# A minibinder for Fervidicoccus RNA polymerase subunit G

The starting design is an 89-residue minibinder that rests a sheet and a helix against subunit G of the DNA-directed RNA polymerase from Fervidicoccus. All structures and outcomes here are computed from models of the interface, not measured.

Target sequence: MTMTSLKFENLEISKISPSIIPSVFESIARSPAGLEVTFEFHAKMQLSYKEGEKLSLSISSQRLEPSGPSSLCGKATLYSIKQKEGKLIYLFSAGGLILRLSSPSQLEGLEVSTDYYFCIDMV

Starting binder: MERKPAKRVRIVEGEDRGVKYLVVYVYFEKEDGSVLEAVIYLNAEDVDKKSIVEFYRKLEDKVEDGEFVFESPEEVREEVEEVYEEAVR

Backbone model:
Amino acid sequence: MTMTSLKFENLEISKISPSIIPSVFESIARSPAGLEVTFEFHAKMQLSYKEGEKLSLSISSQRLEPSGPSSLCGKATLYSIKQKEGKLIYLFSAGGLILRLSSPSQLEGLEVSTDYYFCIDMV
Amino acid sequence: MERKPAKRVRIVEGEDRGVKYLVVYVYFEKEDGSVLEAVIYLNAEDVDKKSIVEFYRKLEDKVEDGEFVFESPEEVREEVEEVYEEAVR
Repeated sequence: MTMTSLKFENLEISKISPSIIPSVFESIARSPAGLEVTFEFHAKMQLSYKEGEKLSLSISSQRLEPSGPSSLCGKATLYSIKQKEGKLIYLFSAGGLILRLSSPSQLEGLEVSTDYYFCIDMV
Repeated sequence: MERKPAKRVRIVEGEDRGVKYLVVYVYFEKEDGSVLEAVIYLNAEDVDKKSIVEFYRKLEDKVEDGEFVFESPEEVREEVEEVYEEAVR
């Protein structure tokens, strides 16, 4: 079995806005290396993300532990990888909510139709 | 009364009394900014993960291409069911 462990640091939130899905918010965060992470979260999760805050994202084949009360952790399926404008777009669904990674280069160890554990942690 | 493209789709997997099913949500934005939600239930007994992923990918592609254009919930259900049959074939 392939074991996957990816970590992306220094993701700065640039925008938080309501999603078309009621009571769901969308956050966009970017790293200095050019990775863009878009993720949705429900208002009931009582997460207090704000523009300018720094996050990390971990993606693993094994369960992850949240680092604190503001962590967003779950299980997501990678359902599509697309190429657009010179970037690779990794589309995950977590209980029907989006986790989307736009990367300037290929991310290793990710396979379509595979479930991964993820955590988004505030730093 | 112009037909409108769907803006978002999501699929949630569920199970009731041992029978696996999918709940498909399709979202439309009206001109006044309000949101319409269509909800479609699909039997997923004996449907493997790969087929569910293919189904989701096909639906997401239709949303991205602007091909999910509807006036009514009945039209949405018919199109979703047609895509599902293609994906699980």

On the binder's sheet, K7, R8, R10, Y27 and V35 meet the target's I20–P22 loop and the area around its G96. The binder's first helix crosses the target's strands, with V53, Y56 and E60 around target Y79. Toward either end of that helix, K49 pairs with target D115, while D61 and E64 pair with target K82.

Each design changes the binder and is compared with the parent, the best design up to that point.

## The helix over target Y79

The first change is E60D, at a glutamate that packs against target Y79. Evaluated for its effect on predicted binding, it is favorable. The aspartate keeps the packing and adds a hydrogen bond to Y79, probably because the shorter side chain places its carboxylate better. This design becomes the parent.

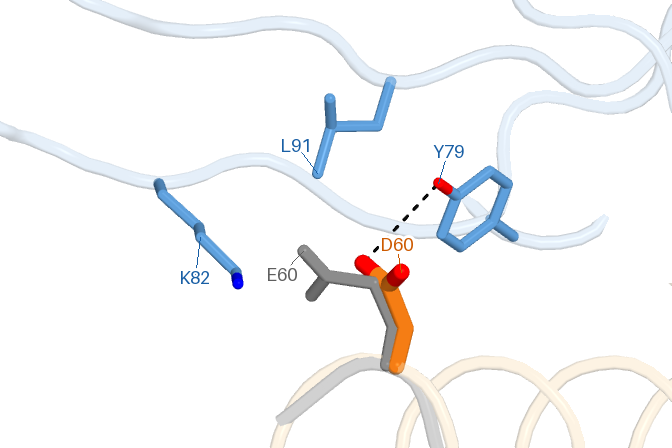
E60D near target Y79, K82 and L91, with the old side chain gray, the new one orange and target residues blue. In every panel, a dashed line is a polar contact in that particular model; the text goes by what most predictions agree on, which may be fewer bonds.

In E29R/Y56M/K58R, the original E29 on the second strand grazes target I20, Y56 lies against target Y79 and S93, and K58 has no steady partner. The takeaway is that predicted binding improves. R29 packs on I20, M56 keeps only the Y79 contact, and R58 stays free. Arginine's long hydrocarbon stem may suit the isoleucine, though no change is tested alone. All three carry forward.

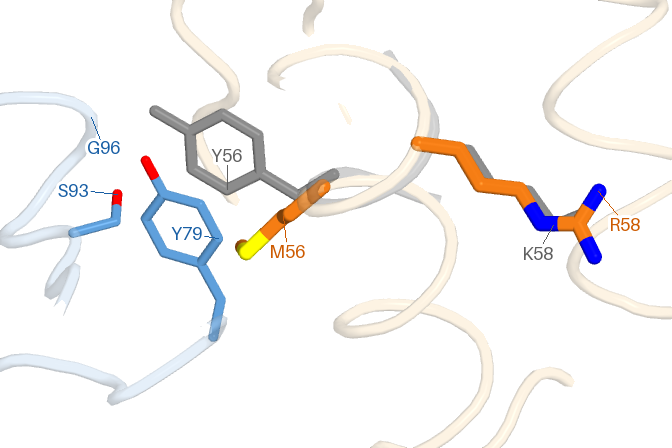
Y56M and K58R with target Y79, S93 and G96.

R29N/D60E/D61N replaces the arginine on target I20 and two aspartates that form salt bridges with target K82 in this parent; D60 also hydrogen-bonds to target Y79. In the model, the combination appears to compromise binding. N29 hardly reaches I20, E60 retains only its packing on Y79, and N61 offers K82 a hydrogen bond without a charge. Any of these losses could contribute, and the parent stays.

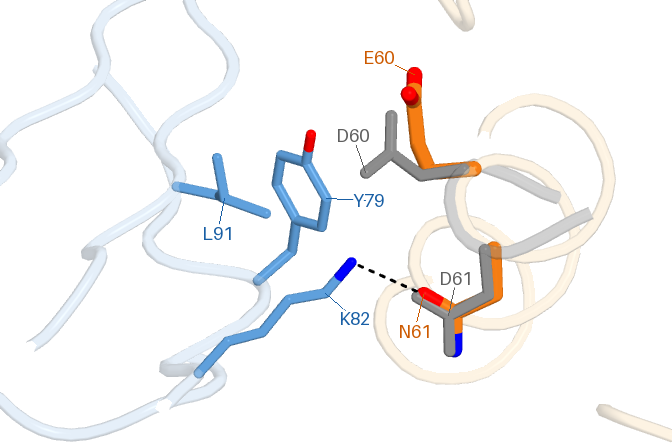
D60E and D61N with target Y79, K82 and L91.

R10K/V53I/D60T alters R10, which lies on target G96, V53, which touches target Y79 and S113, and D60 again. The modelled complex seems more loosely bound. K10 adds a contact with target I21 and I53 one with target T77, but T60 loses both polar links. The binder also loses K49's hydrogen bond to target T77 and E64's salt bridge to target K84. The extra packing apparently fails to compensate, so the changes are dropped.

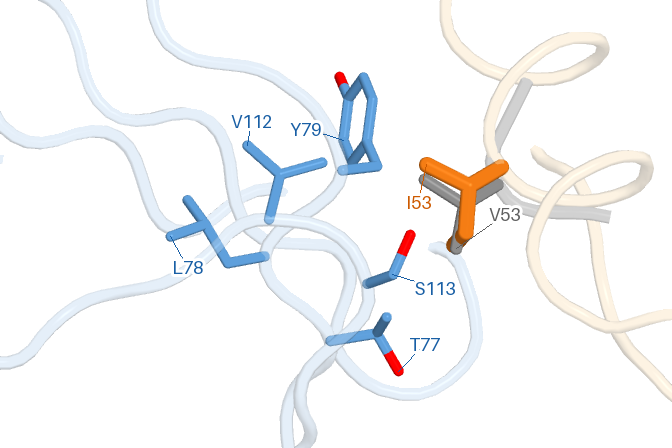
V53I among target T77, L78, Y79, V112 and S113.

K62A trims a lysine on the same helix that has no lasting target contact. The predicted effect on binding is neutral. The alanine is also out of contact, and although D60's salt bridge to target K82 disappears, that seems to cost little. The parent keeps K62.

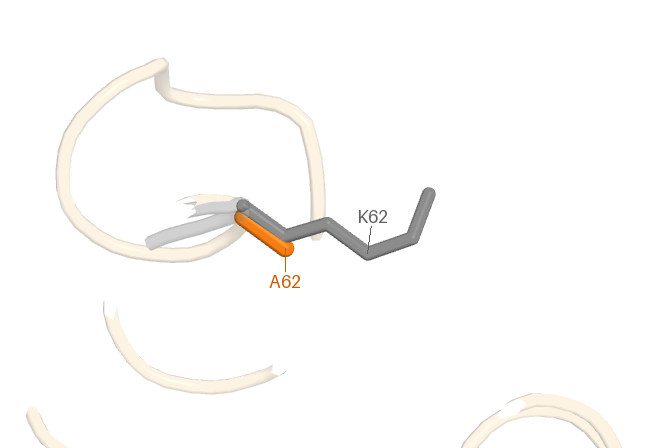
K62A, with no target residue close enough to draw.

## The sheet and the neighboring helix

R8F replaces an arginine that packs against target I20, I21 and I98, forms a salt bridge with target E40, and hydrogen-bonds to the backbone of target G96. Here predicted binding deteriorates sharply. The phenylalanine makes no steady contact, although binder V9 now touches I21. The site likely needs both parts of arginine, a flexible stem for the isoleucines and a charged tip for the polar groups. R8 stays.

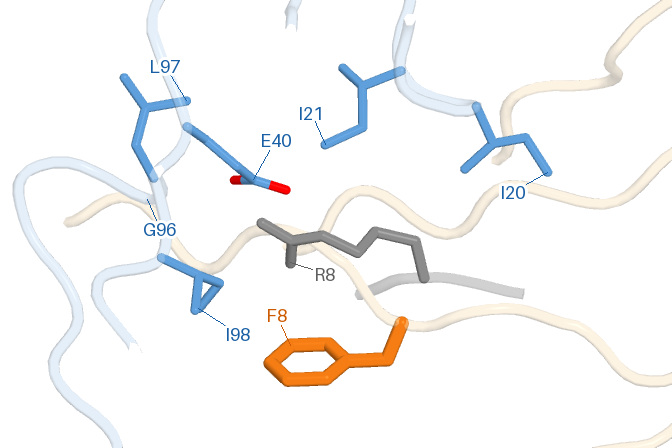
R8F with target I20, I21, E40, G96, L97 and I98.

R10M/F28S changes the arginine on target G96 and a second-strand phenylalanine that only brushes target I20. By the calculation, the pair appears to boost binding. M10 packs on both G96 and target I21, while S28 remains marginal. Binder S34 takes over from V35 against I20 and hydrogen-bonds to its backbone, while D60 loses its polar links.

Methionine may suit this nonpolar spot, but K10 also reached I21 in a poorer design, and F28S could share the credit. Both changes enter the parent.

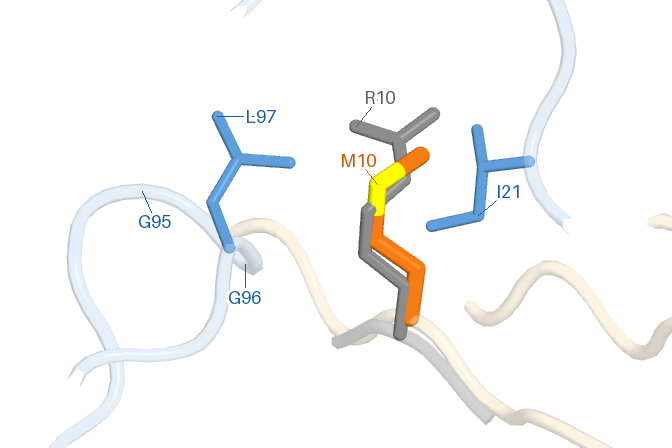
R10M beside target I21, G95, G96 and L97.

In N43R/R57K/E79F, binder N43 on the third strand and binder E79 on the second helix have no steady target contact, while R57 now only skims target Y79 and S80. The predicted complex seems much more loosely bound. None of the new residues engages the target, the pose shifts, and binder K7 and Y27 come off target I20. The contacts at the changed positions do not explain the shift, and the design is set aside.

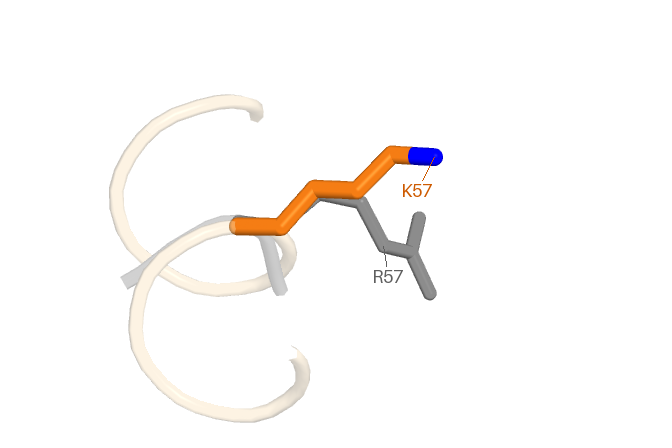
R57K with the old binder laid onto the new pose and no target residue near enough to draw.

I11V/R57K/D65N combines the same change at R57 with changes to I11, which lightly touches target S93, G95 and G96, and to D65, which has no regular partner. The computed effect on binding is neutral. V11 still grazes S93 and G96, K57 packs on target S80, and N65 stays free. These conservative swaps probably disturb little, and none is kept.

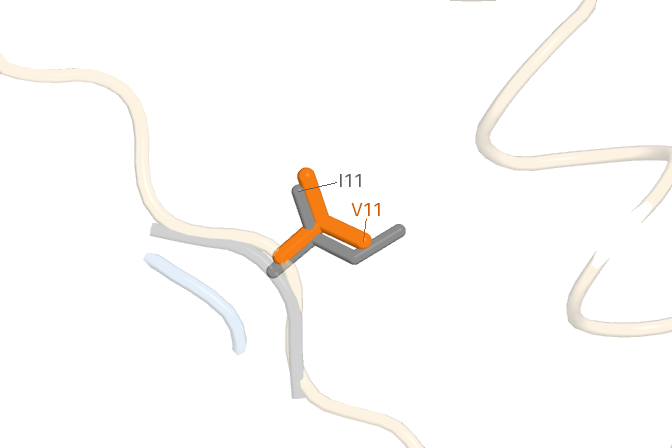
I11V, with no target residue within drawing range.

Y27M replaces the second-strand tyrosine that spans target I20, I21 and P22. The result is that predicted binding deteriorates. Methionine holds the isoleucines but loses the proline. Binder V35 replaces S34 against I20, and D60 regains its polar links. Aromatic rings stack well on proline, which likely explains the preference for tyrosine, so Y27 stays.

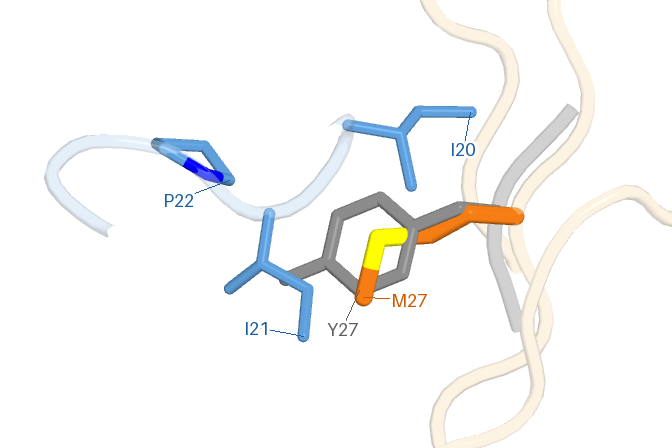
Y27M against target I20, I21 and P22.

## The rim and outer surface

R57K now comes alone, at the arginine that skims target Y79 and S80. In the prediction, it appears to be neutral. Lysine touches the same residues just as lightly, and D60 recovers its hydrogen bond to Y79. The parent is unchanged. This result suggests that the earlier pose shift involved N43R, E79F or the combination.

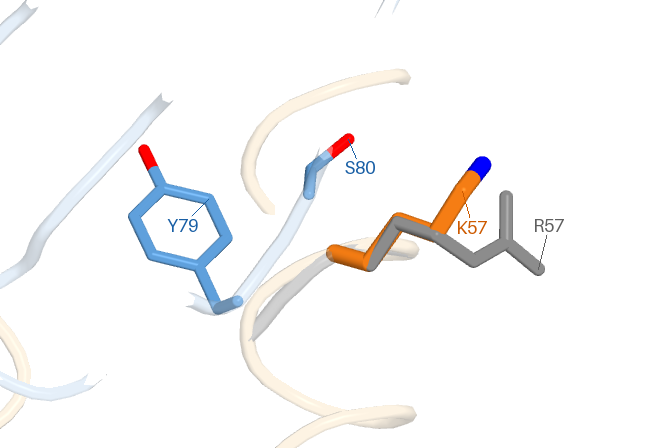
R57K near target Y79 and S80.

R77E reverses the charge of a residue on the binder's second helix that has no steady target contact. The modelled complex seems just as tightly bound. The glutamate finds no partner either, so its charge probably matters little here. The change is not adopted.

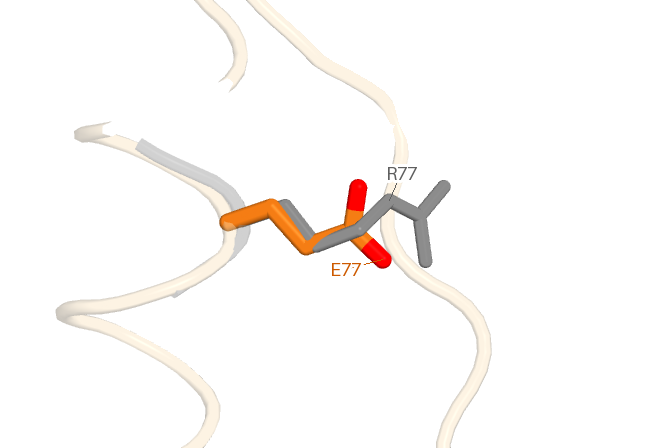
R77E on the binder, with no target residue close enough to show.

I40V/S51A/R57K joins the lysine swap at the rim to changes at third-strand I40 and first-helix S51, neither of which holds the target. The call for predicted binding is neutral. V40 and A51 remain out of contact, and K57 is still peripheral. V35 again replaces S34 at target I20, and D60 pairs with target K82, suggesting that these contacts can trade off at little cost. The parent stands.

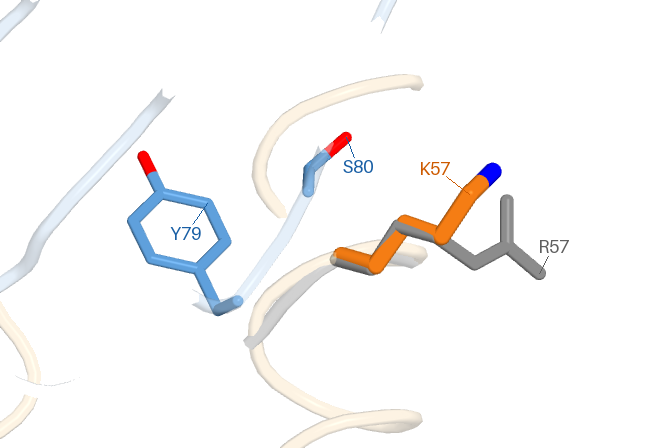
R57K alongside target Y79 and S80.

V19I enlarges a second-strand valine that has no lasting contact with the target. Predicted binding holds steady. The isoleucine makes no contact either, so the added methyl group presumably has nothing to offer the interface. The parent keeps V19.

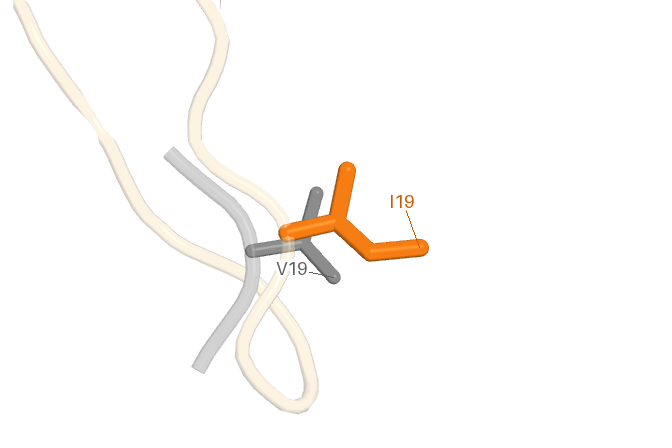
V19I, with no target residue near enough to show.

R89Q removes the charge from the binder's C-terminal side chain, which has no steady partner on the target. According to the model, it appears to be neutral. Glutamine likewise stays clear of the target, which probably explains the tolerance. R89 remains.

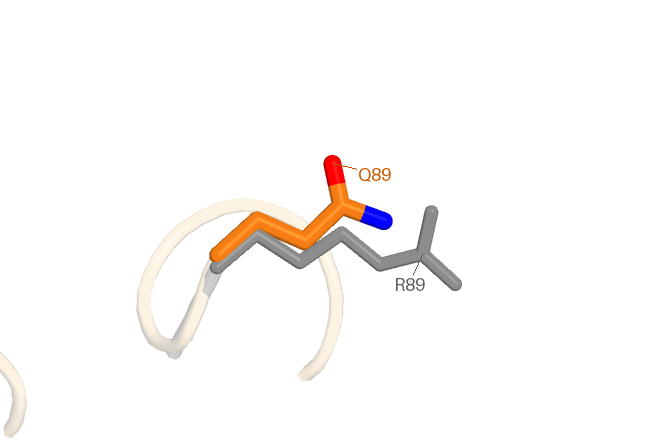
R89Q, with no target residue in drawing range.

## Across the sheet and helix

R8M/K50L/R57W replaces the arginine linked to target E40, G96 and the isoleucines, along with K50, which grazes target S113, and the peripheral R57. The computed complex seems far more loosely bound. The binder has no reliable placement, so new contacts cannot be read. Losing R8's charged tip is a plausible cause, consistent with R8F, but the helix changes may contribute. The design is dropped.

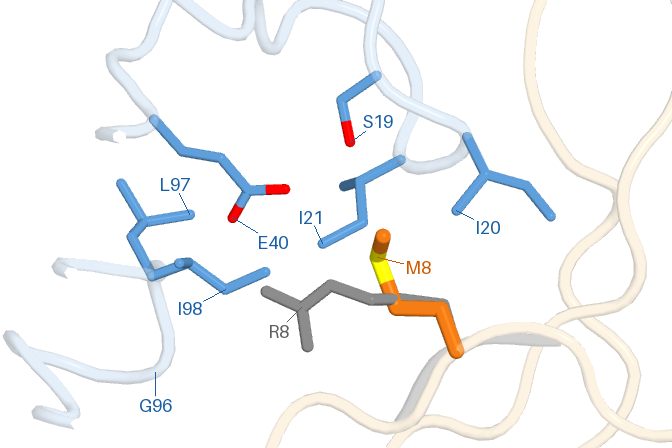
R8M laid onto the parent's pose, with target S19, I20, I21, E40, G96, L97 and I98.

M10A/V53L/D60E changes M10 on target I21 and G96, V53 on target Y79 and S113, and D60 on Y79. The predicted effect on binding is strongly unfavorable. The model cannot dock this design with confidence. Alanine may be too short, leucine may fit poorly, and glutamate reverses an earlier gain, but their effects cannot be separated. None carries forward.

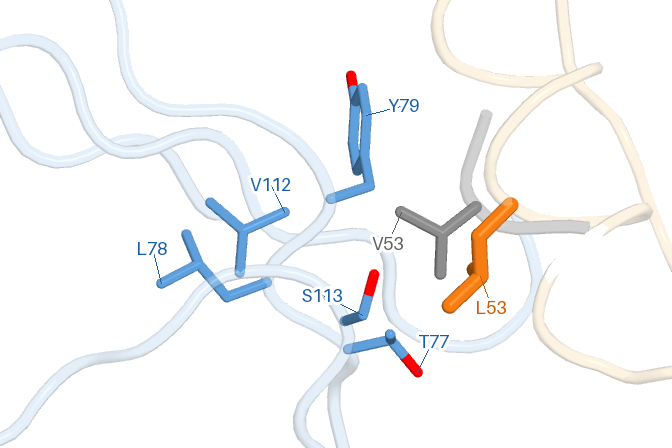
V53L with target T77, L78, Y79, V112 and S113.

In E13R/R29K/K49I, the original E13 brushes target T77, R29 lies on target I20, and K49 hydrogen-bonds to T77 while pairing with target D115. The takeaway is that predicted binding deteriorates severely. No trustworthy pose emerges. Isoleucine can make neither of K49's polar links, a likely cost, although the other changes confound that reading. The parent is retained.

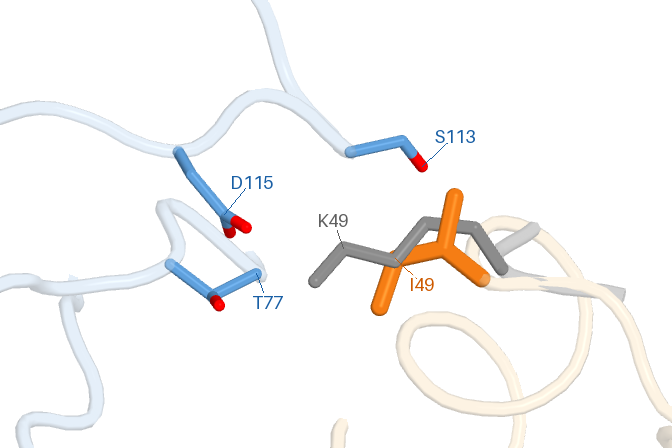
K49I laid onto the parent's pose, with target T77, S113 and D115.

## What this target favors

The best design carries R10M/F28S/E29R/Y56M/K58R/E60D. It has a confidently modelled interface and is predicted to bind far better than the starting design.

Final binder: MERKPAKRVMIVEGEDRGVKYLVVYVYSRKEDGSVLEAVIYLNAEDVDKKSIVEFMRRLDDKVEDGEFVFESPEEVREEVEEVYEEAVR

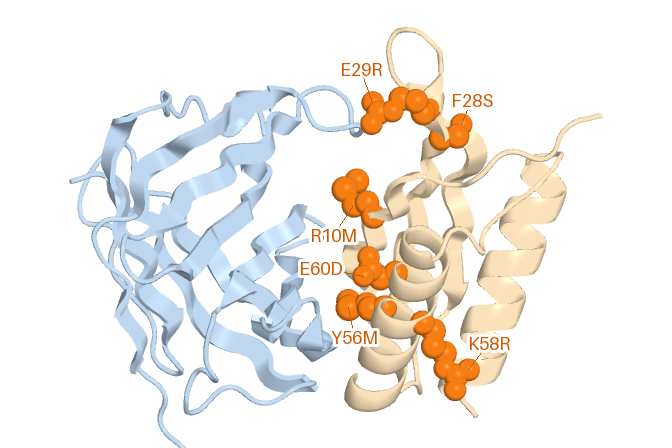
The final complex, with the target pale blue, the binder pale orange and the side chains that differ from the start as orange spheres.

On the sheet, the predictions favor arginine at binder position 8, where one side chain serves the target's isoleucines, E40 and G96 backbone. They also favor an aromatic ring at 27 over target P22. Long side chains at 7, 10 and 29 cover the rest of the I20–I21 patch, with S34 alongside, though the evidence for M10 and R29 comes only from combined changes.

On the helix, the favored arrangement puts V53, M56 and a short acidic residue at 60 around target Y79. Complementary charges flank it: binder K49 meets target D115, and binder D61 and E64 meet target K82, with E64 also reaching K84. Only the preference for aspartate over glutamate at 60 is tested alone.

The predictions argue against replacing R8 with a hydrophobic residue or Y27 with methionine and, less directly, against removing the helix's paired charges. Modest changes away from the interface mostly gain nothing, while larger ones deserve caution because the pose can shift even when the changed residues make no direct contact.